The target is 7,8-dihydroneopterin aldolase from Chloroflexota.

Target sequence: MKNRDQIMLKGMMFYGYHGVNPEERLVGQKFVVDVTVECSLVKPSLSDMVSDTVSYSDLFKTVKSIVEGPPHNLLESVAKNISEAILLNYDIESISVTIKKPDVPINGANLDYAGVTLTRNKGK

Starting minibinder sequence: NDAEDEASPDPERRRRGRQRRKRRIRVRRILGEHQDVLEAAGAAGDKKRLEALYVLVKRYQDAGQIPDASAEALKKRIQEALAQ

Modelled complex:
């Protein structure tokens, strides 16, 4: 049975050094991250206790530590690390992680961002 | 101009005007961010970061993402900071 309840953090902005190019690794750039987790909110909705839910502050800190942590070549790797850290530390059914680079030097392009979305379900 | 296009009764002209405005905003953001890095790296004496910024400015220029005049001005200021 698939649960539709969600906790969302959208538009989290960080400065990081991810990328394959040396100038990306040295100069850095903005990254925008969206996270959506699926988990039942029935218990916290009845108890009104923060201990019964997944804190969005805790989710934010996990995302921040990874995006502002050691650099990776690919956004896929960053998204994978975020999804794994959250799935490991919280009782959630699935997670969707989107990472965007708003400042991508693509020839002739006029676009808002480039990015990846990674979705993972809890094992089994 | 963009303001006239955005006010046009023609939906396609309105779309093109909005696209040009978005580009101007993006250009200003990119230039501002590069200027911030220049100031920070210059103050820190971080020559490797300044050299990387020069390459990045050139990459944006070559990609047509920032105006040539702006890119040339930034590259000159980076070279001046490297000479300190």
């Amino acid at each position: 049975m698939k649960n539709r309840d969600q906790i969302m953090l959208k538009g989290m902005m960080f400065y990081g050094y991810h990328g394959v190019n040396p100038e990306e690794r040295l100069v850095g750039q903005k990254f925008v991250v969206d996270v959506t987790v699926e988990c039942s909110l029935v218990k916290p909705s009845l108890s009104d206790m923060v201990s019964d839910t997944v804190s969005y502050s805790d989710l934010f800190k996990t995302v921040k530590s990874i995006v502002e942590g050691p650099p990776h070549n690919l956004l896929e790797s960053v998204a994978k690390n975020i999804s794994e850290a959250i799935l490991l530390n919280y009782d959630i059914e699935s997670i969707s992680v989107t990472i965007k680079k708003p400042d991508v030097p693509i020839n002739g392009a006029n676009l808002d961002y480039a990015g990846v979305t990674l979705t993972r379900n809890k094992g089994k | 101009n963009d303001a006239e296009d955005e006010a046009s009764p023609d939906p396609e002209r309105r779309r093109r005007g909005r696209q040009r405005r978005k580009r101007r905003i993006r250009v200003r953001r990119i230039l501002g961010e590069h200027q911030d890095v220049l100031e920070a790296a210059g103050a820190a004496g971080d020559k490797k970061r300044l050299e990387a910024l020069y390459v990045l400015v050139k990459r944006y220029q070559d990609a047509g993402q920032i105006p040539d005049a702006s890119a040339e001005a930034l590259k000159k200021r980076i070279q001046e900071a490297l000479a300190q």

All structures and outcomes here are computed predictions, and none has been measured in a laboratory.

## Mutant 1: position 60

Changing binder tyrosine 60 to phenylalanine, in helix 3, gives a mutant that outperforms the starting design in silico. Tyr60 lies against target Asp103 and Pro105 and hydrogen-bonds to the Asp103 backbone. Phe60 gives up that bond but keeps the packing and extends it to target Val104, suggesting that a purely nonpolar ring fits this loop better. The mutant becomes the running best.

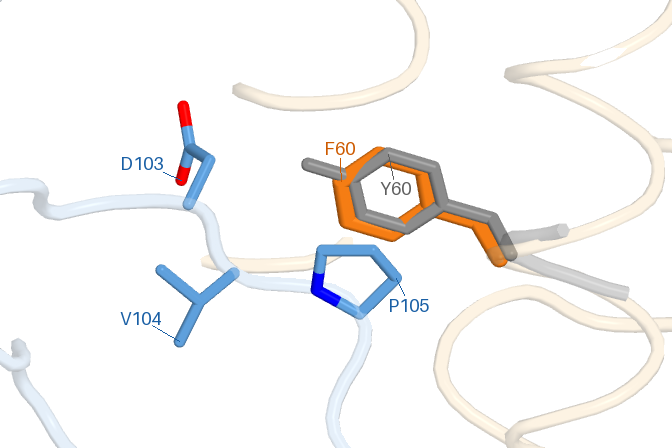
Tyrosine 60 to phenylalanine, with the old side chain in gray, the new one in orange and target Asp103, Val104 and Pro105 in blue. In every panel, a dashed line is a polar contact in that particular model; the discussion ignores those that don't recur across predictions.

## Mutant 2: position 33

The replacement of glutamate 33 to proline, in binder helix 2, underperforms the running best by a wide margin. Glu33 forms a salt bridge with target Lys30 and sits near the like charge of target Asp103. The mutant cannot be placed reliably on the target, possibly because proline, which lacks a backbone amide hydrogen, disrupts the helix.

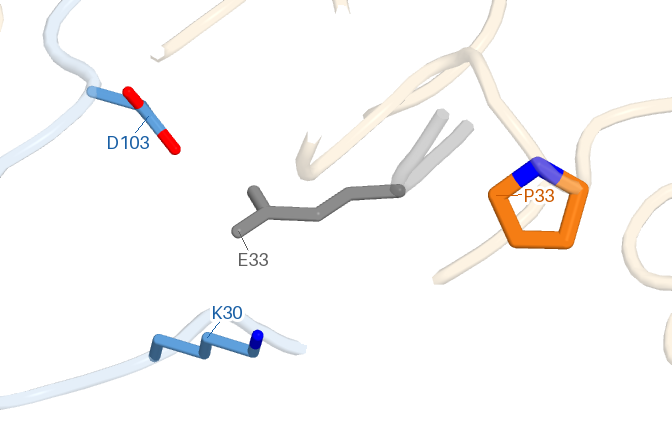
Glutamate 33 to proline, overlaid on the earlier design's pose beside target Lys30 and Asp103.

## Mutant 3: positions 26 and 30

This mutant combines arginine 26 to isoleucine with isoleucine 30 to histidine, both in binder helix 2, and greatly underperforms in silico. In the running best, Arg26 hydrogen-bonds to the backbone of target Val104, and Ile30 rests against target Asp103. No dependable binding arrangement emerges for the mutant. An isoleucine side chain cannot supply the hydrogen bond, and histidine brings polarity to a packing site, so either may contribute.

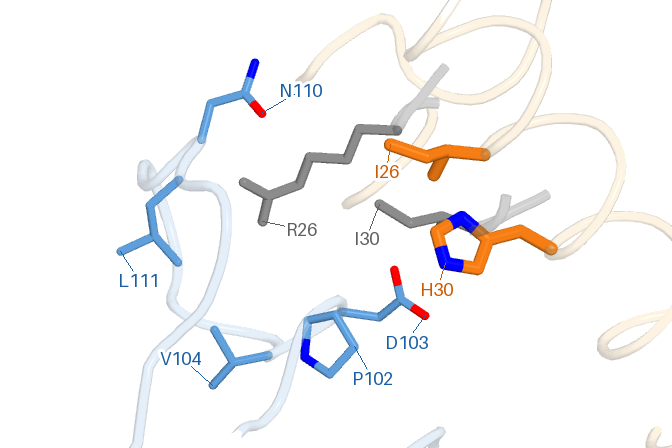
Arginine 26 to isoleucine and isoleucine 30 to histidine, near target Asp103, Val104 and Asn110.

## Mutant 4: positions 33 and 49

With glutamate 33 to leucine and arginine 49 to glutamine, the binder underperforms the running best. Leu33 trades the salt bridge to target Lys30 for packing against target Tyr15. In helix 3, binder Arg49 hydrogen-bonds to the backbones of target Leu26 and Val27, whereas the shorter Gln49 reaches only Leu26. Either lost polar contact could account for the decline.

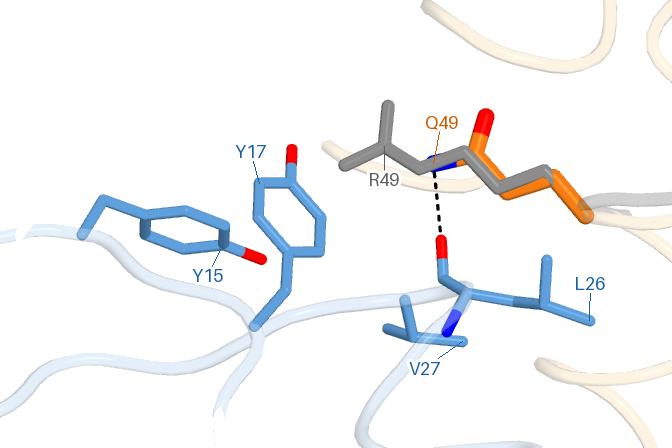
Arginine 49 to glutamine, with target Tyr15, Tyr17, Leu26 and Val27.

## Mutant 5: positions 52 and 55

Alanine 52 to threonine and valine 55 to isoleucine, made together in binder helix 3, underperform severely in silico. Ala52 fits against Glu23 and Leu26 on a target helix, and Val55 also touches that glutamate. The mutant has no trustworthy docked position. The larger side chains may crowd this close approach between helices, though their effects are not separated.

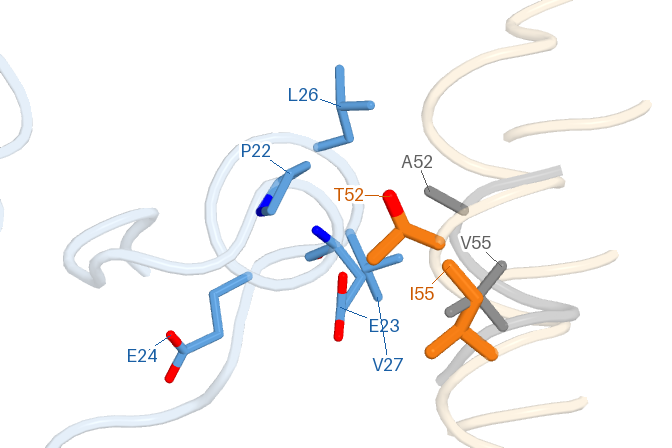
Alanine 52 to threonine and valine 55 to isoleucine, superimposed on the earlier design's pose near target Glu23, Leu26 and Val27.

## Mutant 6: position 30

Shortening binder isoleucine 30 to valine produces a mutant that underperforms by a large margin. Val30 still meets target Asp103, but contacts shift elsewhere. Binder Glu33 loses its salt bridge to target Lys30, binder Arg49 its bond to the target Val27 backbone, and binder Phe60 its contact with target Val104.

New contacts, including a hydrogen bond from binder Arg26 to target Asn110, do not compensate. The extra carbon of isoleucine appears to help set how the whole binder is seated.

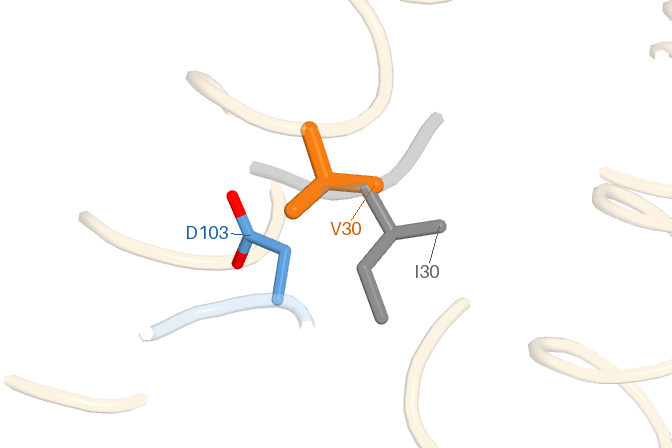
Isoleucine 30 to valine, next to target Asp103.

## Mutant 7: position 59

The replacement of arginine 59 to leucine, in binder helix 3, performs on a par with the running best in silico. Arg59 forms a salt bridge with target Glu23 and lies against target Pro105, while Leu59 only grazes target Asn21 and Pro105. The salt bridge therefore seems to add little to predicted binding. The running best keeps Arg59.

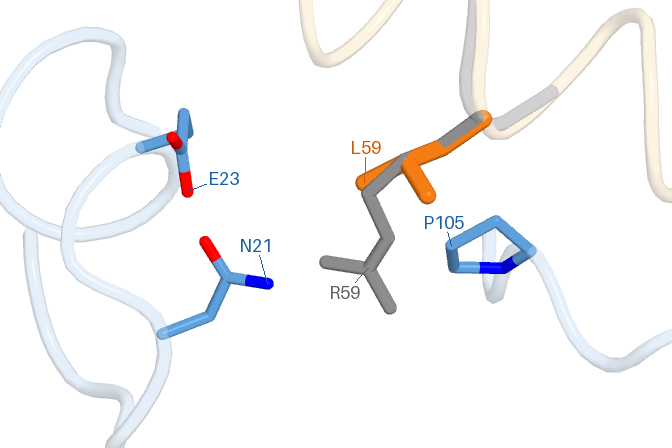
Arginine 59 to leucine, with target Asn21, Glu23 and Pro105.

## Mutant 8: positions 56 and 59

Pairing leucine 56 to methionine with arginine 59 to leucine leaves the binder about level with the running best. Met56, in helix 3, covers target Glu23 and Val27 as Leu56 does. Leu59 lacks the salt bridge but here packs against target Glu23 and Pro105. A flexible hydrophobic side chain appears acceptable at position 56, but neither replacement is carried forward.

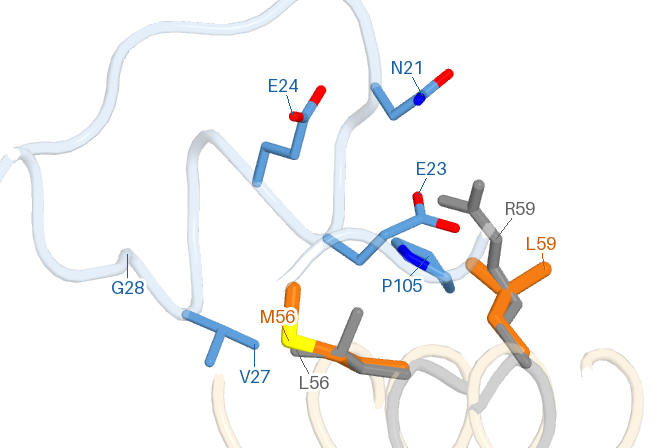
Leucine 56 to methionine and arginine 59 to leucine, facing target Glu23, Val27 and Pro105.

## Mutant 9: position 77

Changing arginine 77 to glutamine, in binder helix 4, makes essentially no difference in silico. Neither side chain keeps a lasting contact with the target, which fits the neutral result. The running best is unchanged.

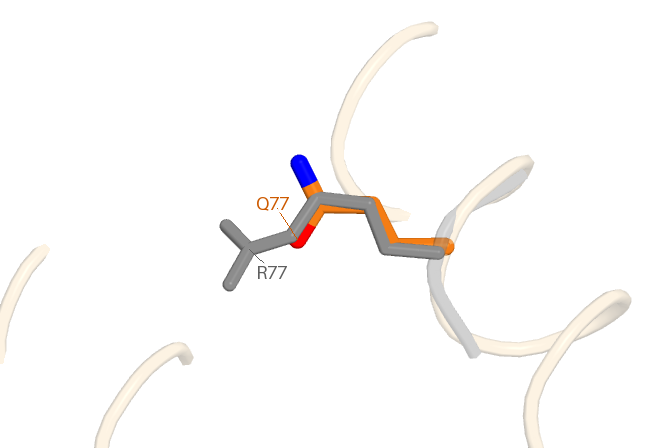
Arginine 77 to glutamine, with no target residue near enough to be drawn.

## Mutant 10: position 49

A binder carrying arginine 49 to serine heavily underperforms the running best. Serine is probably too short to reproduce the hydrogen bonds from Arg49 to the backbones of target Leu26 and Val27, and the placement of the mutant becomes uncertain. Because this replacement is made alone, it points to Arg49 as an anchor of the modelled interface.

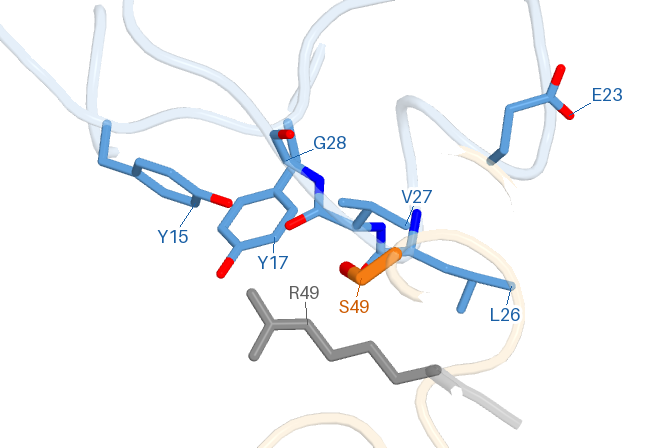
Arginine 49 to serine, laid over the earlier design's pose near target Tyr15, Leu26 and Val27.

## Mutant 11: positions 26 and 53

The binder replacements arginine 26 to asparagine and leucine 53 to phenylalanine together underperform greatly in silico. Asn26 loses the bond to the target Val104 backbone and finds no stable partner. Phe53, in helix 3, contacts target Val27 as Leu53 does.

Elsewhere, binder His34 gains contacts with target Tyr15 and Val27. However, binder Ile30 leaves target Asp103, and target Val27 loses its packing with binder Val37 and its backbone bond to binder Arg49. The missing arginine, the bulkier ring or both may drive this rearrangement.

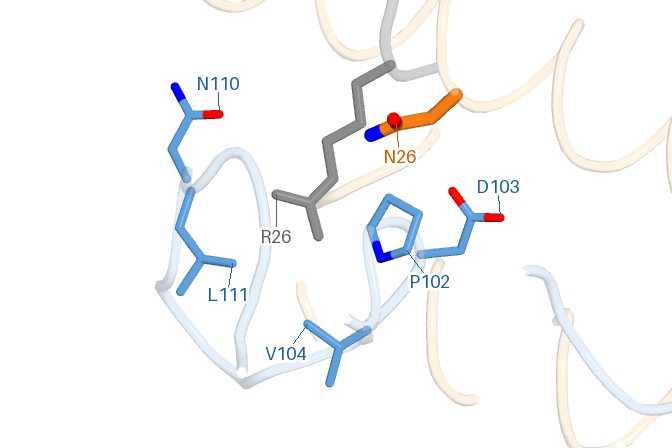
Arginine 26 to asparagine, near target Asp103, Val104 and Asn110.

## Mutant 12: positions 55 and 60

When valine 55 to isoleucine accompanies phenylalanine 60 to tyrosine, the binder underperforms the running best. Ile55 preserves the contact with target Glu23. Tyr60 regains its bond to the target Asp103 backbone and loses target Val104, so undoing mutant 1 may be enough to explain the result. Ile55 is compatible with a defined pose here, which hints that Thr52 is the greater problem in mutant 5.

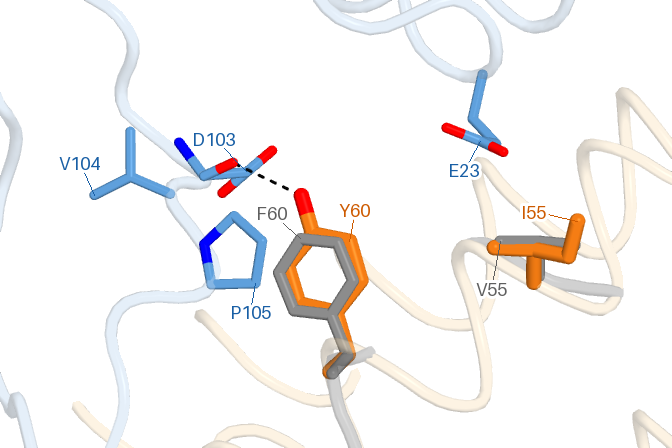
Phenylalanine 60 to tyrosine and valine 55 to isoleucine, with target Glu23, Asp103, Val104 and Pro105.

## Mutant 13: positions 29 and 56

This mutant joins arginine 29 to glutamate with leucine 56 to isoleucine, and it underperforms in silico. Arg29, in binder helix 2, forms a salt bridge with target Asp103 and a hydrogen bond to the target Pro102 backbone. Glu29 holds no persistent contact, and binder Ile30 also parts from Asp103. Since binder Ile56 still touches target Glu23 and Val27, the charge reversal near an acidic residue is the likelier cause, although it is not tested alone.

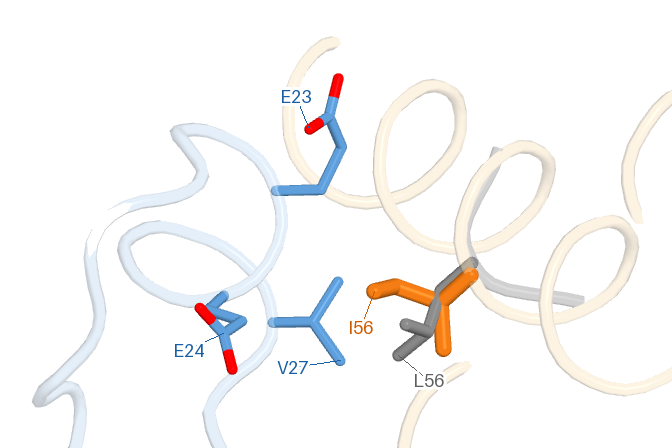
Leucine 56 to isoleucine, beside target Glu23, Glu24 and Val27.

## Mutant 14: positions 33 and 82

With glutamate 33 to histidine and leucine 82 to isoleucine, the binder outperforms the running best in silico. His33 gives up the salt bridge to target Lys30 but removes a negative charge near target Asp103. Its ring packs against target Tyr15 and Gln29, and it hydrogen-bonds to Tyr15 and the target Gly28 backbone.

Binder position 82, in helix 4, has no sustained target contact with either side chain. The contacts suggest His33 as the source of the gain, but no mutant isolates it. Both replacements join Phe60 in the new running best.

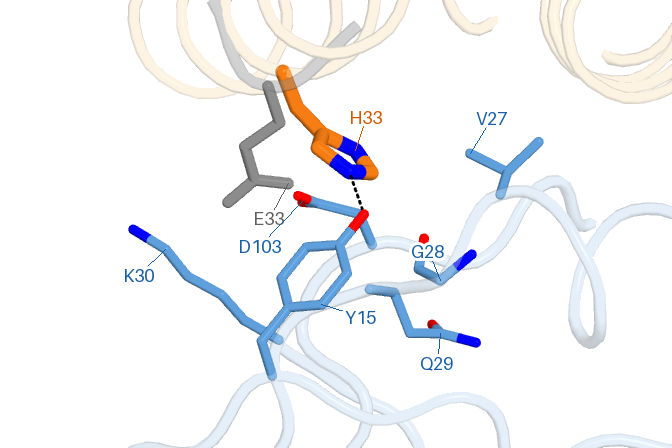
Glutamate 33 to histidine, among target Tyr15, Gly28, Gln29, Lys30 and Asp103.

## Mutant 15: position 49

Changing binder arginine 49 to histidine yields a mutant that underperforms the new running best by far. Arg49 now hydrogen-bonds to target Tyr15 as well as the Leu26 and Val27 backbones, and it packs against Val27. His49 engages only target Leu26. Binder His33 also loses target Gln29, and binder Leu53 loses target Val27. Despite some new contacts elsewhere, histidine seems to lack the reach to hold this region together.

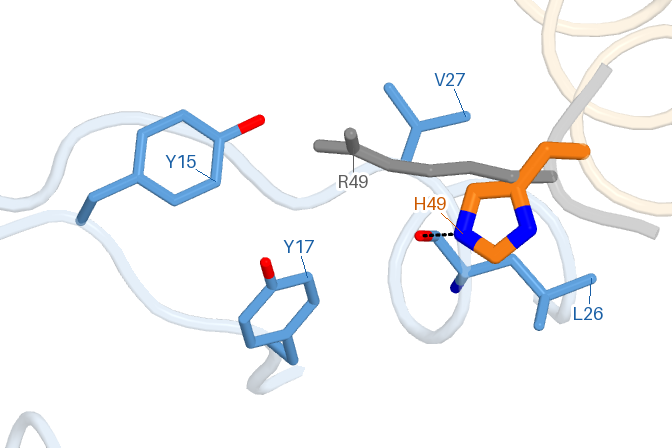
Arginine 49 to histidine, with target Tyr15, Tyr17, Leu26 and Val27.

## Mutant 16: position 29

The binder replacement arginine 29 to tyrosine underperforms in silico. Tyr29 lies against target Lys30 and Asp103 but cannot form the salt bridge that arginine makes with Asp103. Binder Ile30 loses that aspartate too, and binder His33 loses target Gly28 and Gln29. Together with mutant 13, this suggests that position 29 needs a positive charge, and Arg29 stays.

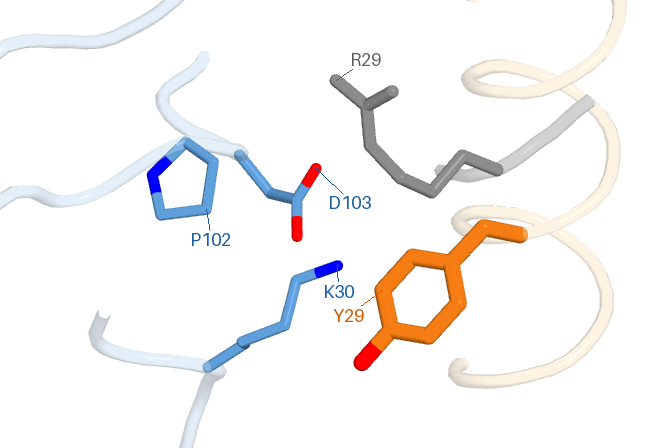
Arginine 29 to tyrosine, near target Lys30, Pro102 and Asp103.

## Final design and target preferences

The overall best is mutant 14, which carries tyrosine 60 to phenylalanine, glutamate 33 to histidine and leucine 82 to isoleucine. It far outperforms the starting design in silico, and its interface is predicted with confidence.

Final sequence: NDAEDEASPDPERRRRGRQRRKRRIRVRRILGHHQDVLEAAGAAGDKKRLEALYVLVKRFQDAGQIPDASAEALKKRIQEAIAQ

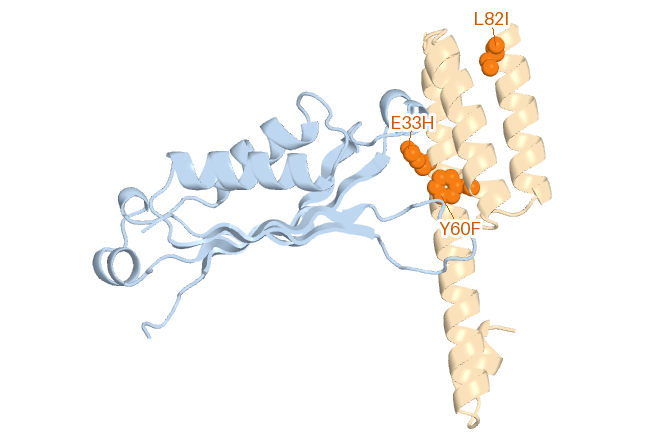
The whole final complex, with the target in pale blue, the binder in pale orange and the side chains that differ from the start as orange spheres.

Along the target loop from Pro102 to Pro105, the predictions favor a positive charge at binder position 29 to pair with Asp103, isoleucine at 30 and a nonpolar aromatic ring at 60. A long hydrogen-bond donor such as binder Arg26 also appears useful, though it is only ever changed alongside another residue. Binder Ala63 and Gln65 bond to the backbone farther along the loop, but their importance is untested.

Around target Tyr15 and Glu23 to Gln29, the predictions favor arginine at binder position 49 and, probably, a hydrogen-bonding ring such as histidine at 33. Hydrophobic binder residues at 37, 53 and 56 cover target Val27, and position 52 probably does best with a small side chain. Binder positions 56, 59 and 77 tolerate methionine, leucine and glutamine, respectively, without gain.

The predictions disfavor shortening binder Arg49 or Ile30, removing the positive charge at 29, putting proline at 33 and restoring the hydroxyl at 60.